# Side-chain swaps in a nanobody designed against a bacterial glutaredoxin

The target was a glutaredoxin from Gammaproteobacteria, a member of a family of small thiol-disulfide exchange proteins.

Target sequence: MSQREETTAVFQVYSRAGCHLCEVLIEELLALARGRATVDVRDVDTRDDWRQEYGLRVPVVELEGRFLCQFELDRAAIAQALRGNAA

Starting nanobody (VHH, 118 residues): QVQLVESGGGLVQPGGSLRLSCAASGFTISSYHMTWVRQAPGKGPEWIAVISSNGSTDRTDSTKGRFTISRDNAKNTLYLQMTSLKPEDTALYYCAKHDSKTREAEYRGPGTQVTVSS

Predicted starting complex, target first:
């Protein structure tokens, strides 16, 4: 069976319920990623490993495990990641 | 050289108030994201509040709106106004400096102890 699935980049956003900085960053990222990548929003308070790693600095954006930015979106870094990853 | 020095902690009775200060030197606090974090004995650190470089703030729901972060850019100082203090607020409180492009906090201070006891 032909590989129907193209590799679509998946951004991870580590976030917390009620976080206004997170809401703003996620909205911006979704707009940039539309049609090019998916965004996996993760609530750090639902898992101990996420809370330990990210719980003091939400929001954090990674691309498949690679750190890109935190607290505010680095639009240039996201654009470069989308180009380099062929999202 | 970069330094963060917290002050304003101490022993306070339940229901009391404290204002913590974090005096910064070697950098301009309004150019970075600044956070308050607390750590109680035997527990992991807990994020309390953030003020972003543009002045937007967030705070943890766990303190139920009793704590407010602010800054005075002219004094290069970060504040945490704490009200209605409870024994569970007992912890070492410290501030931290963050860059949006760096995974780890660049610096944190040594902290100031807050003890809430009757």
């Amino acid at each position: 069976m032909s590989q129907r699935e193209e590799t679509t980049a998946v951004f991870q956003v580590y976030s917390r319920a009620g976080c206004h900085l997170c809401e703003v960053l996620i909205e911006e990222l979704l707009a940039l990623a539309r049609g090019r990548a998916t965004v996996d929003v993760r609530d750090v308070d639902t898992r101990d490993d996420w809370r330990q790693e990210y719980g003091l600095r939400v929001p954090v954006v990674e691309l498949e495990g690679r750190f890109l930015c935190q607290f505010e979106l680095d639009r240039a870094a996201i654009a470069q990641a989308l180009r380099g990853n062929a999202a | 050289q970069v330094q963060l020095v917290e002050s304003g902690g101490g022993l306070v009775q339940p229901g009391g108030s404290l204002r913590l200060s974090c005096a910064a030197s070697g950098f301009t606090i309004s150019s970075y994201h600044m956070t308050w974090v607390r750590q109680a004995p035997g527990k992991g650190p807990e994020w309390i509040a953030v003020i972003s470089s543009n002045g937007s703030t967030d705070r943890t729901d766990s303190t139920k709106g009793r704590f407010t972060i602010s800054r005075d850019n002219a004094k290069n100082t970060l504040y945490l106004q704490m009200t209605s203090l409870k024994p569970e607020d007992t912890a070492l409180y410290y501030c931290a400096k963050h860059d949006s492009k760096t995974r780890e906090a660049e610096y944190r201070g040594p902290g100031t102890q807050v003890t809430v006891s009757s």

On the target, the site comprised helix residues His20 and Leu21, strand residues Phe67, Cys69 and Gln70, and loop residues Arg16, Gly18, Cys19, Gly55, Leu56, Arg57, Phe71 and Glu72. Numbering is sequential along each chain and follows no antibody scheme.

All structures and outcomes were computed, not measured. Each mutant was compared with its parent sequence, the best design up to that point.

## 1. N54S

Predicted affinity increased with N54S in CDR2. Binder Asn54 had made no steady contact, whereas Ser54 hydrogen-bonded to target Glu72, and nearby binder Ser52 also bonded to and packed against it. Two hydroxyls on one carboxylate plausibly outweighed the loss of a backbone hydrogen bond between binder Ser100 and target Gln70. The mutant became the parent sequence.

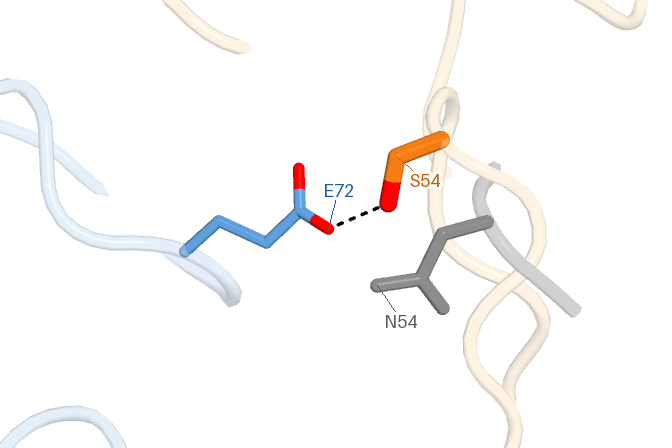
N54S beside target Glu72, with the old side chain in gray, the new one in orange and target residues in blue. In every panel, a dashed line is a polar contact in that particular model; only those that persist from model to model count as bonds in the text.

## 2. D58Y

D58Y in CDR2 was predicted to diminish binding. Binder Asp58 had rested against target Cys19, His20 and Leu21 and hydrogen-bonded to the backbone of the last two. Tyrosine kept only the packing against Leu21. Exposed amides at the start of a helix suit a small carboxylate, which the aromatic ring probably could not replace.

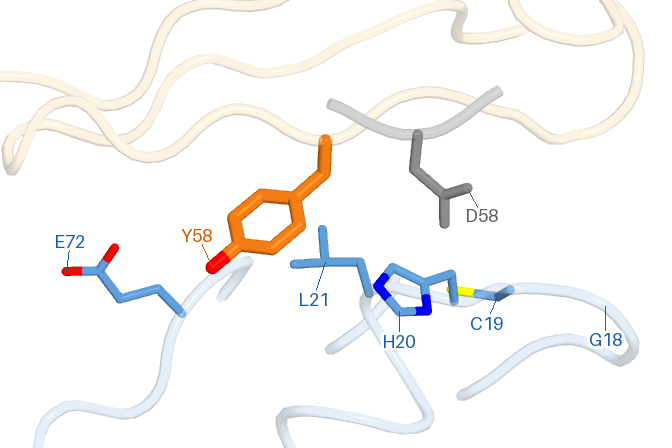
D58Y with target Cys19, His20 and Leu21.

## 3. H98Y

The modelled interaction got weaker with H98Y in CDR3. Like histidine, tyrosine lay against target Phe71, and it also reached target Arg57 and hydrogen-bonded to the Leu56 backbone. However, binder Val50 lost target Phe71 and binder Asp58 lost target Cys19, suggesting that the larger ring disturbed the seating of CDR2.

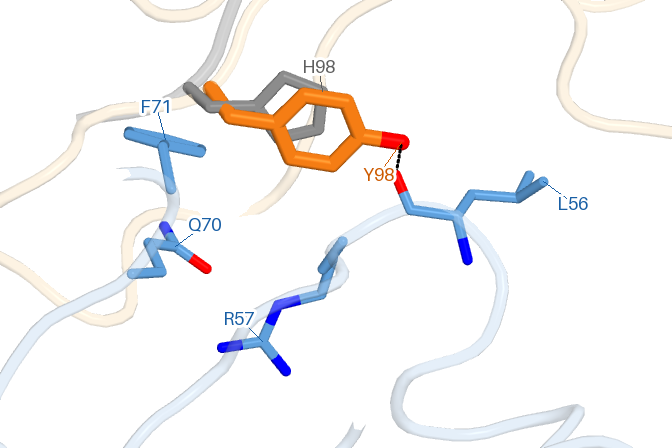
H98Y among target Leu56, Arg57, Gln70 and Phe71.

## 4. H33P

H33P in CDR1 left predicted affinity about the same. Proline preserved the packing against target Phe71 and Glu72 but gave up histidine's hydrogen bond to the Gln70 backbone. Other gains and losses seemed to cancel: target Glu72, for example, traded its bond to binder Ser52 for one to the binder's Ser53 backbone. His33 was retained.

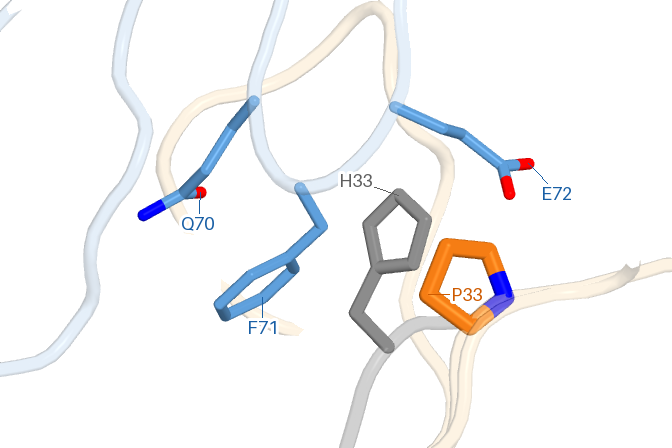
H33P next to target Gln70, Phe71 and Glu72.

## 5. S54A+H98D

S54A+H98D was predicted to destabilize the complex greatly, and no reliable pose emerged. Alanine removed the hydroxyl that had bonded to target Glu72, while aspartate put a charge where histidine had met target Phe71. Either swap could have been responsible.

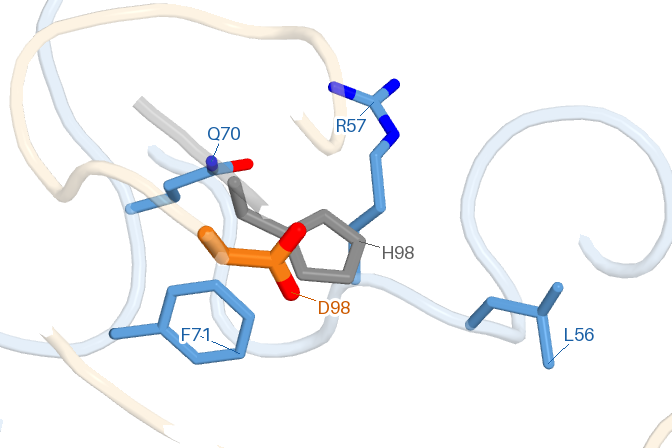
H98D with target Leu56, Arg57, Gln70 and Phe71.

## 6. S56D+R103Q

The predicted effect of S56D+R103Q was negative, and the binder's placement was uncertain. In the parent sequence, Ser56 in CDR2 had only grazed target Leu21 and Glu72, so an aspartate there may have been repelled by the glutamate. Glutamine in CDR3 could not form the salt bridges that binder Arg103 had made with target Glu53 and Glu62. The two effects were not separated.

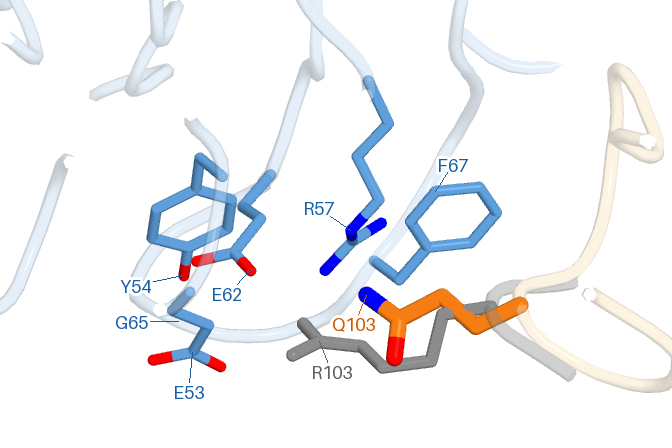
R103Q near target Glu53, Arg57, Glu62 and Phe67.

## 7. S100W

Predicted affinity decreased sharply with S100W in CDR3. Binder Ser100 had made only light contact with the target strand at Phe67, Cys69 and Gln70. An indole may have been too bulky there, although the mutant gave no trustworthy pose in which to check this.

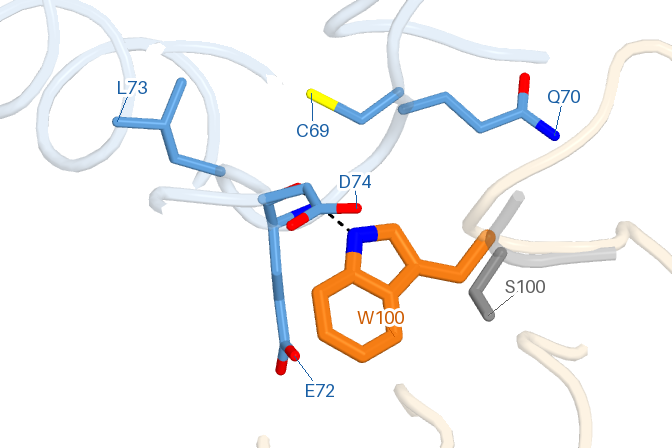
S100W alongside target Cys69, Gln70, Glu72 and Asp74.

## 8. H98S

H98S weakened the modelled interaction and left the binding geometry unresolved. Serine would offer target Phe71 much less surface than the histidine ring had. Since tyrosine had also fallen short, binder position 98 appeared to prefer a ring of modest size.

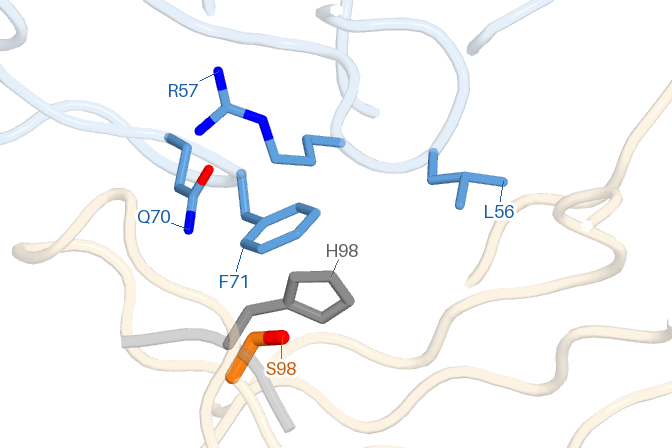
H98S facing target Leu56, Arg57, Gln70 and Phe71.

## 9. T35L

T35L in CDR1 had a strongly negative predicted effect, with no dependable pose. Binder Thr35 had packed against target Phe71, as had binder His33, Val50 and His98. Leucine is more hydrophobic but also longer, and it probably overfilled the space around that ring.

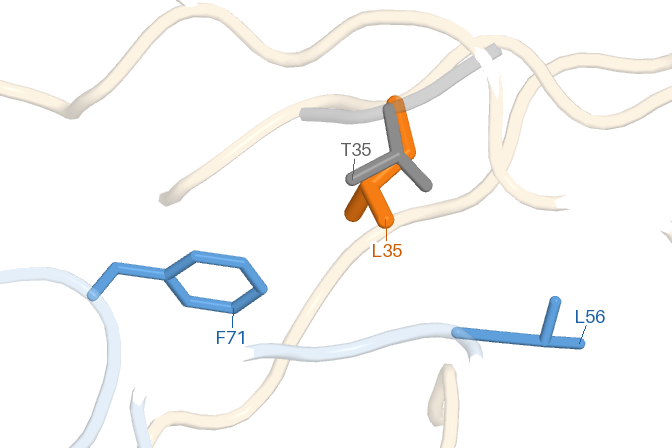
T35L laid onto the pose of the parent sequence, with target Leu56 and Phe71.

## 10. S53G+D58F

S53G+D58F was predicted to diminish binding severely, and the complex could not be modelled with confidence. Binder Ser53 had merely brushed target Glu72, though glycine may have loosened CDR2. Phenylalanine removed the carboxylate that had bonded to the backbone of target His20 and Leu21. This echoed D58Y, but neither swap was tested alone.

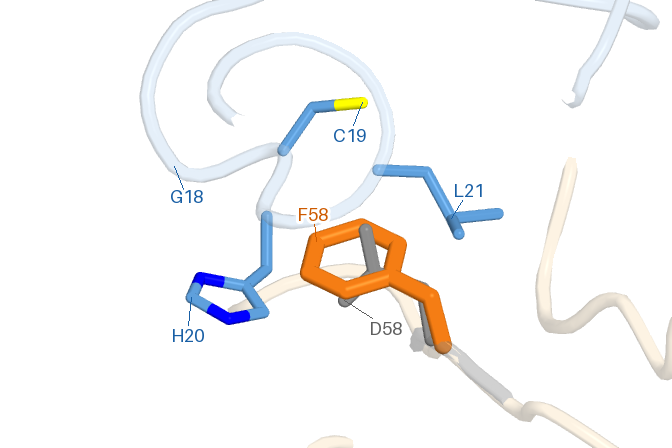
D58F beside target Gly18, Cys19, His20 and Leu21.

## 11. R103P

R103P in CDR3 was predicted to boost binding greatly. Binder Arg103 had formed salt bridges with target Glu53 and Glu62, but had also sat near the positive charge of target Arg57. Proline kept just the packing against target Phe67, and the backbone bond between binder Ser100 and target Gln70 returned. Relief of repulsion and a stiffer loop may together have been worth more than the salt bridges. The parent sequence now carried N54S+R103P.

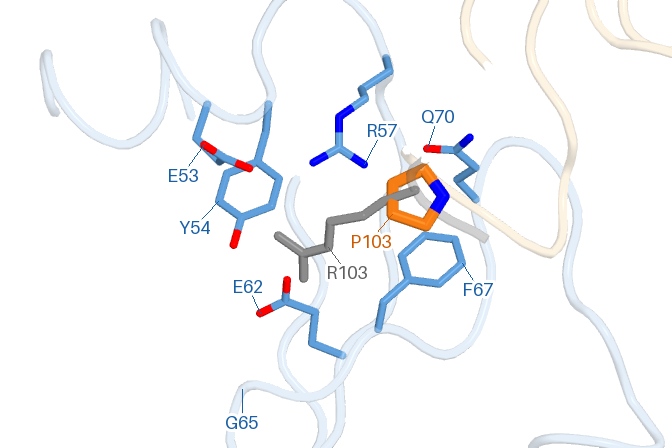
R103P with target Glu53, Arg57, Glu62, Phe67 and Gln70.

## 12. D58S

The modelled interaction got much weaker with D58S. Serine still bonded to the backbone of target His20 and touched Leu21, but it lost the Leu21 backbone bond and the packing against Cys19 and His20. Being small and polar was apparently insufficient without a carboxylate able to engage both amides.

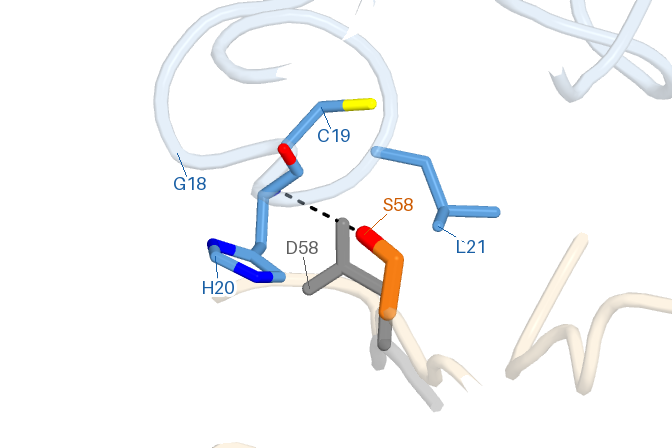
D58S against target Gly18, Cys19, His20 and Leu21.

## 13. S100L

S100L decreased predicted affinity. Binder Ser100 had hydrogen-bonded to the target Gln70 backbone through both its own backbone and its hydroxyl. Leucine made neither bond and only skimmed target Phe67 and Cys69. As with tryptophan, a larger hydrophobic side chain seemed a poor match for this strand.

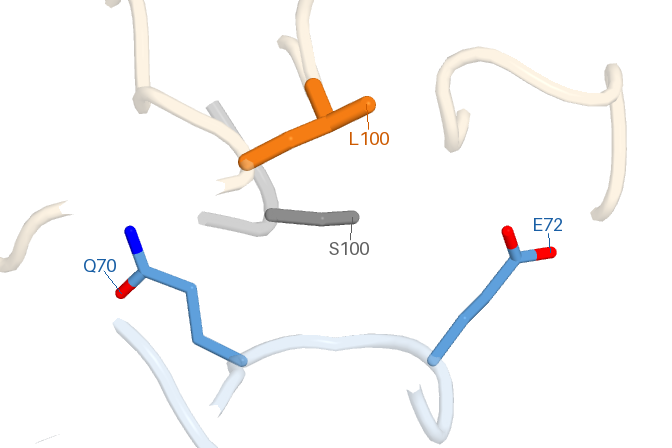
S100L near target Gln70 and Glu72.

## 14. S52D

S52D in CDR2 was predicted to destabilize the complex markedly, leaving no credible pose. The hydroxyl of binder Ser52 had hydrogen-bonded to target Glu72. Aspartate would replace that donor with a second negative charge, making repulsion a likely cause.

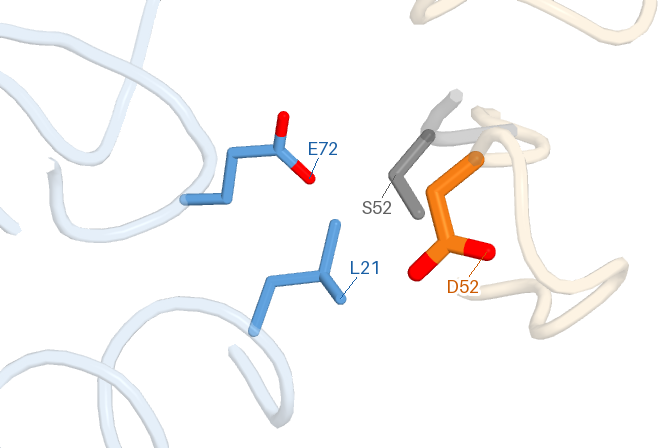
S52D with target Leu21 and Glu72.

## 15. P103G

The predicted effect of P103G was strongly negative. Glycine made backbone hydrogen bonds to target Arg57 and Gln70 but gave up proline's packing against Phe67. Binder Val37, Val50 and Asp58 also lost their packing against target Leu56, Leu21 and Cys19, respectively. Glycine is uncharged too, so proline's advantage probably involved its shape and rigidity.

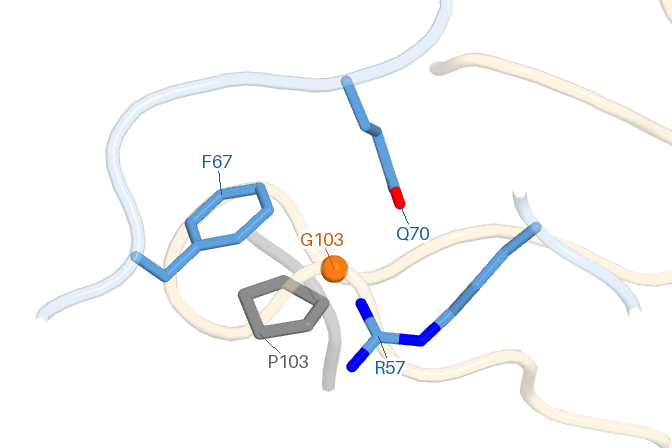
P103G among target Arg57, Phe67 and Gln70.

## 16. K101S

K101S in CDR3 was predicted to diminish binding. Binder Lys101 had formed a salt bridge with target Asp74, whereas serine made only glancing contact with target Phe67. Loss of that charge pair at the rim of the site was the simplest explanation.

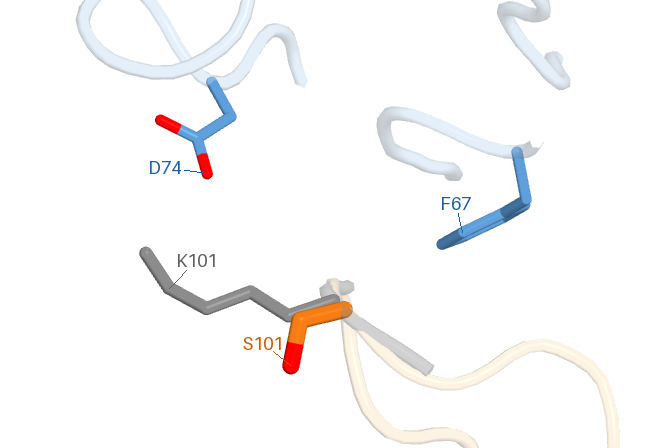
K101S near target Phe67 and Asp74.

## 17. S52T+T102D

The modelled interaction got stronger with S52T+T102D. Binder Thr52 kept serine's contacts with target Glu72 and added packing against target Leu21, which binder Val50 no longer touched. In CDR3, Thr102 had scarcely reached target Phe67 and Gln70, and Asp102 only brushed Phe67. The backbone bond between binder Ser100 and target Gln70 was lost. The extra methyl at position 52 offered a plausible reason for the gain, but neither swap was isolated. Both entered the parent sequence.

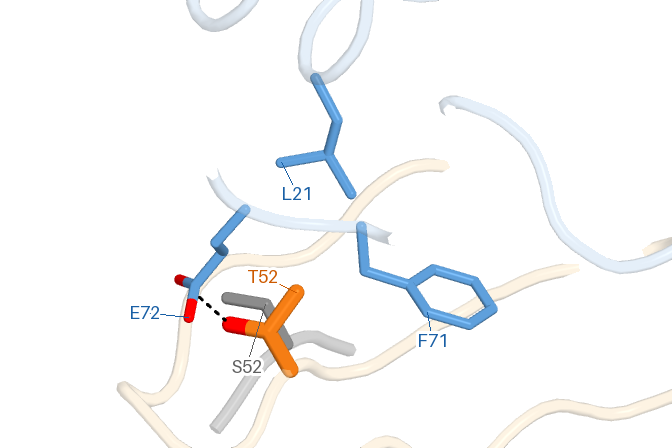
S52T beside target Leu21, Phe71 and Glu72.

## 18. P103R

Predicted affinity decreased steeply with the reversion P103R. Arginine regained its salt bridge to target Glu53 and packed against target Arg57 and Phe67, but again brought its charge close to that of Arg57. The result mirrored mutant 11 and was consistent with repulsion, a looser loop, or both.

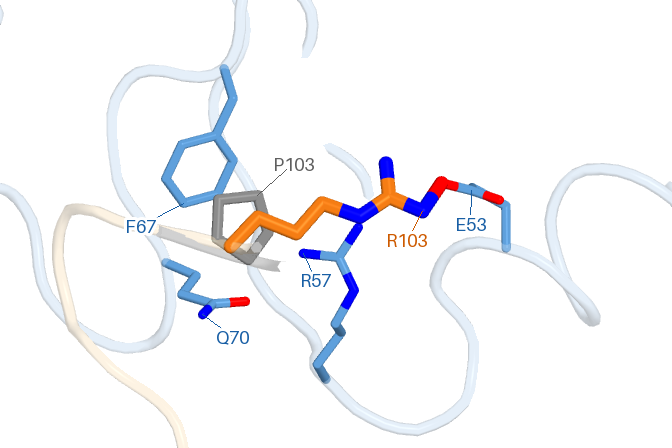
P103R with target Glu53, Arg57, Phe67 and Gln70.

## 19. P103F

P103F was predicted to destabilize the complex substantially. Where proline had touched only target Phe67, phenylalanine also packed against target Glu53, Tyr54, Arg57 and Val60. Arg57 further gained a hydrogen bond to the new residue's backbone and a salt bridge with binder Glu106. These added contacts did not explain the result, which may have reflected the loss of proline's backbone constraint.

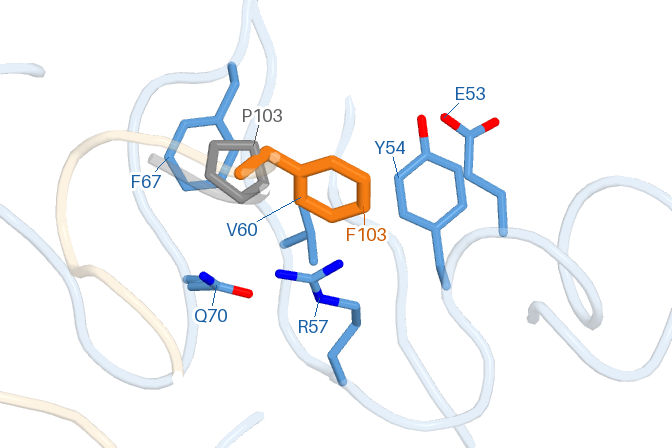
P103F among target Glu53, Tyr54, Arg57, Val60 and Phe67.

## The best design and what the predictions favored

Mutant 17 ranked highest, carrying S52T+N54S+T102D+R103P relative to the start. Its predicted binding was far stronger than that of the starting nanobody, and its interface was modelled with confidence.

Final sequence: QVQLVESGGGLVQPGGSLRLSCAASGFTISSYHMTWVRQAPGKGPEWIAVITSSGSTDRTDSTKGRFTISRDNAKNTLYLQMTSLKPEDTALYYCAKHDSKDPEAEYRGPGTQVTVSS

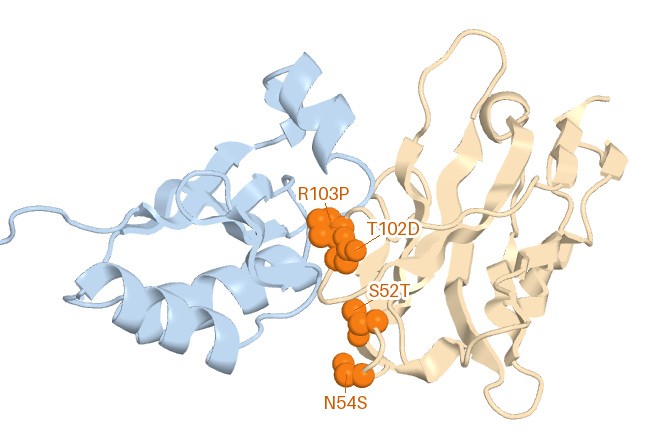
The whole final complex, with the target in pale blue, the binder in pale orange and the side chains that differ from the start as orange spheres.

The predictions favored a binder that fitted closely around the target's hydrophobic residues. Target Phe71 was surrounded by binder His33, Thr35, Val50 and His98. Proline was tolerated at 33, but threonine was preferred to leucine at 35, and histidine to tyrosine or serine at 98. Target Leu56 lay against framework residues Val37, Pro45 and Trp47, which were never varied.

Around that core, the preferred binder side chains matched specific polar partners. Small hydroxyl-bearing residues at 52 and 54 served target Glu72, aspartate at 58 engaged the backbone of target His20 and Leu21, and lysine at 101 could pair with target Asp74, although that bridge was not among the final model's main contacts. CDR3 did best with serine at 100 and especially with proline at 103, against target Phe67. The separate value of binder Asp102 remained unknown.

The predictions disfavored like charges beside target Glu72 or Arg57, bulk at binder positions 35 and 100, and every tested replacement of binder Asp58 or Pro103. Extra contacts were an unreliable guide, since binder Tyr98 and Phe103 each touched more of the target and still lowered predicted affinity.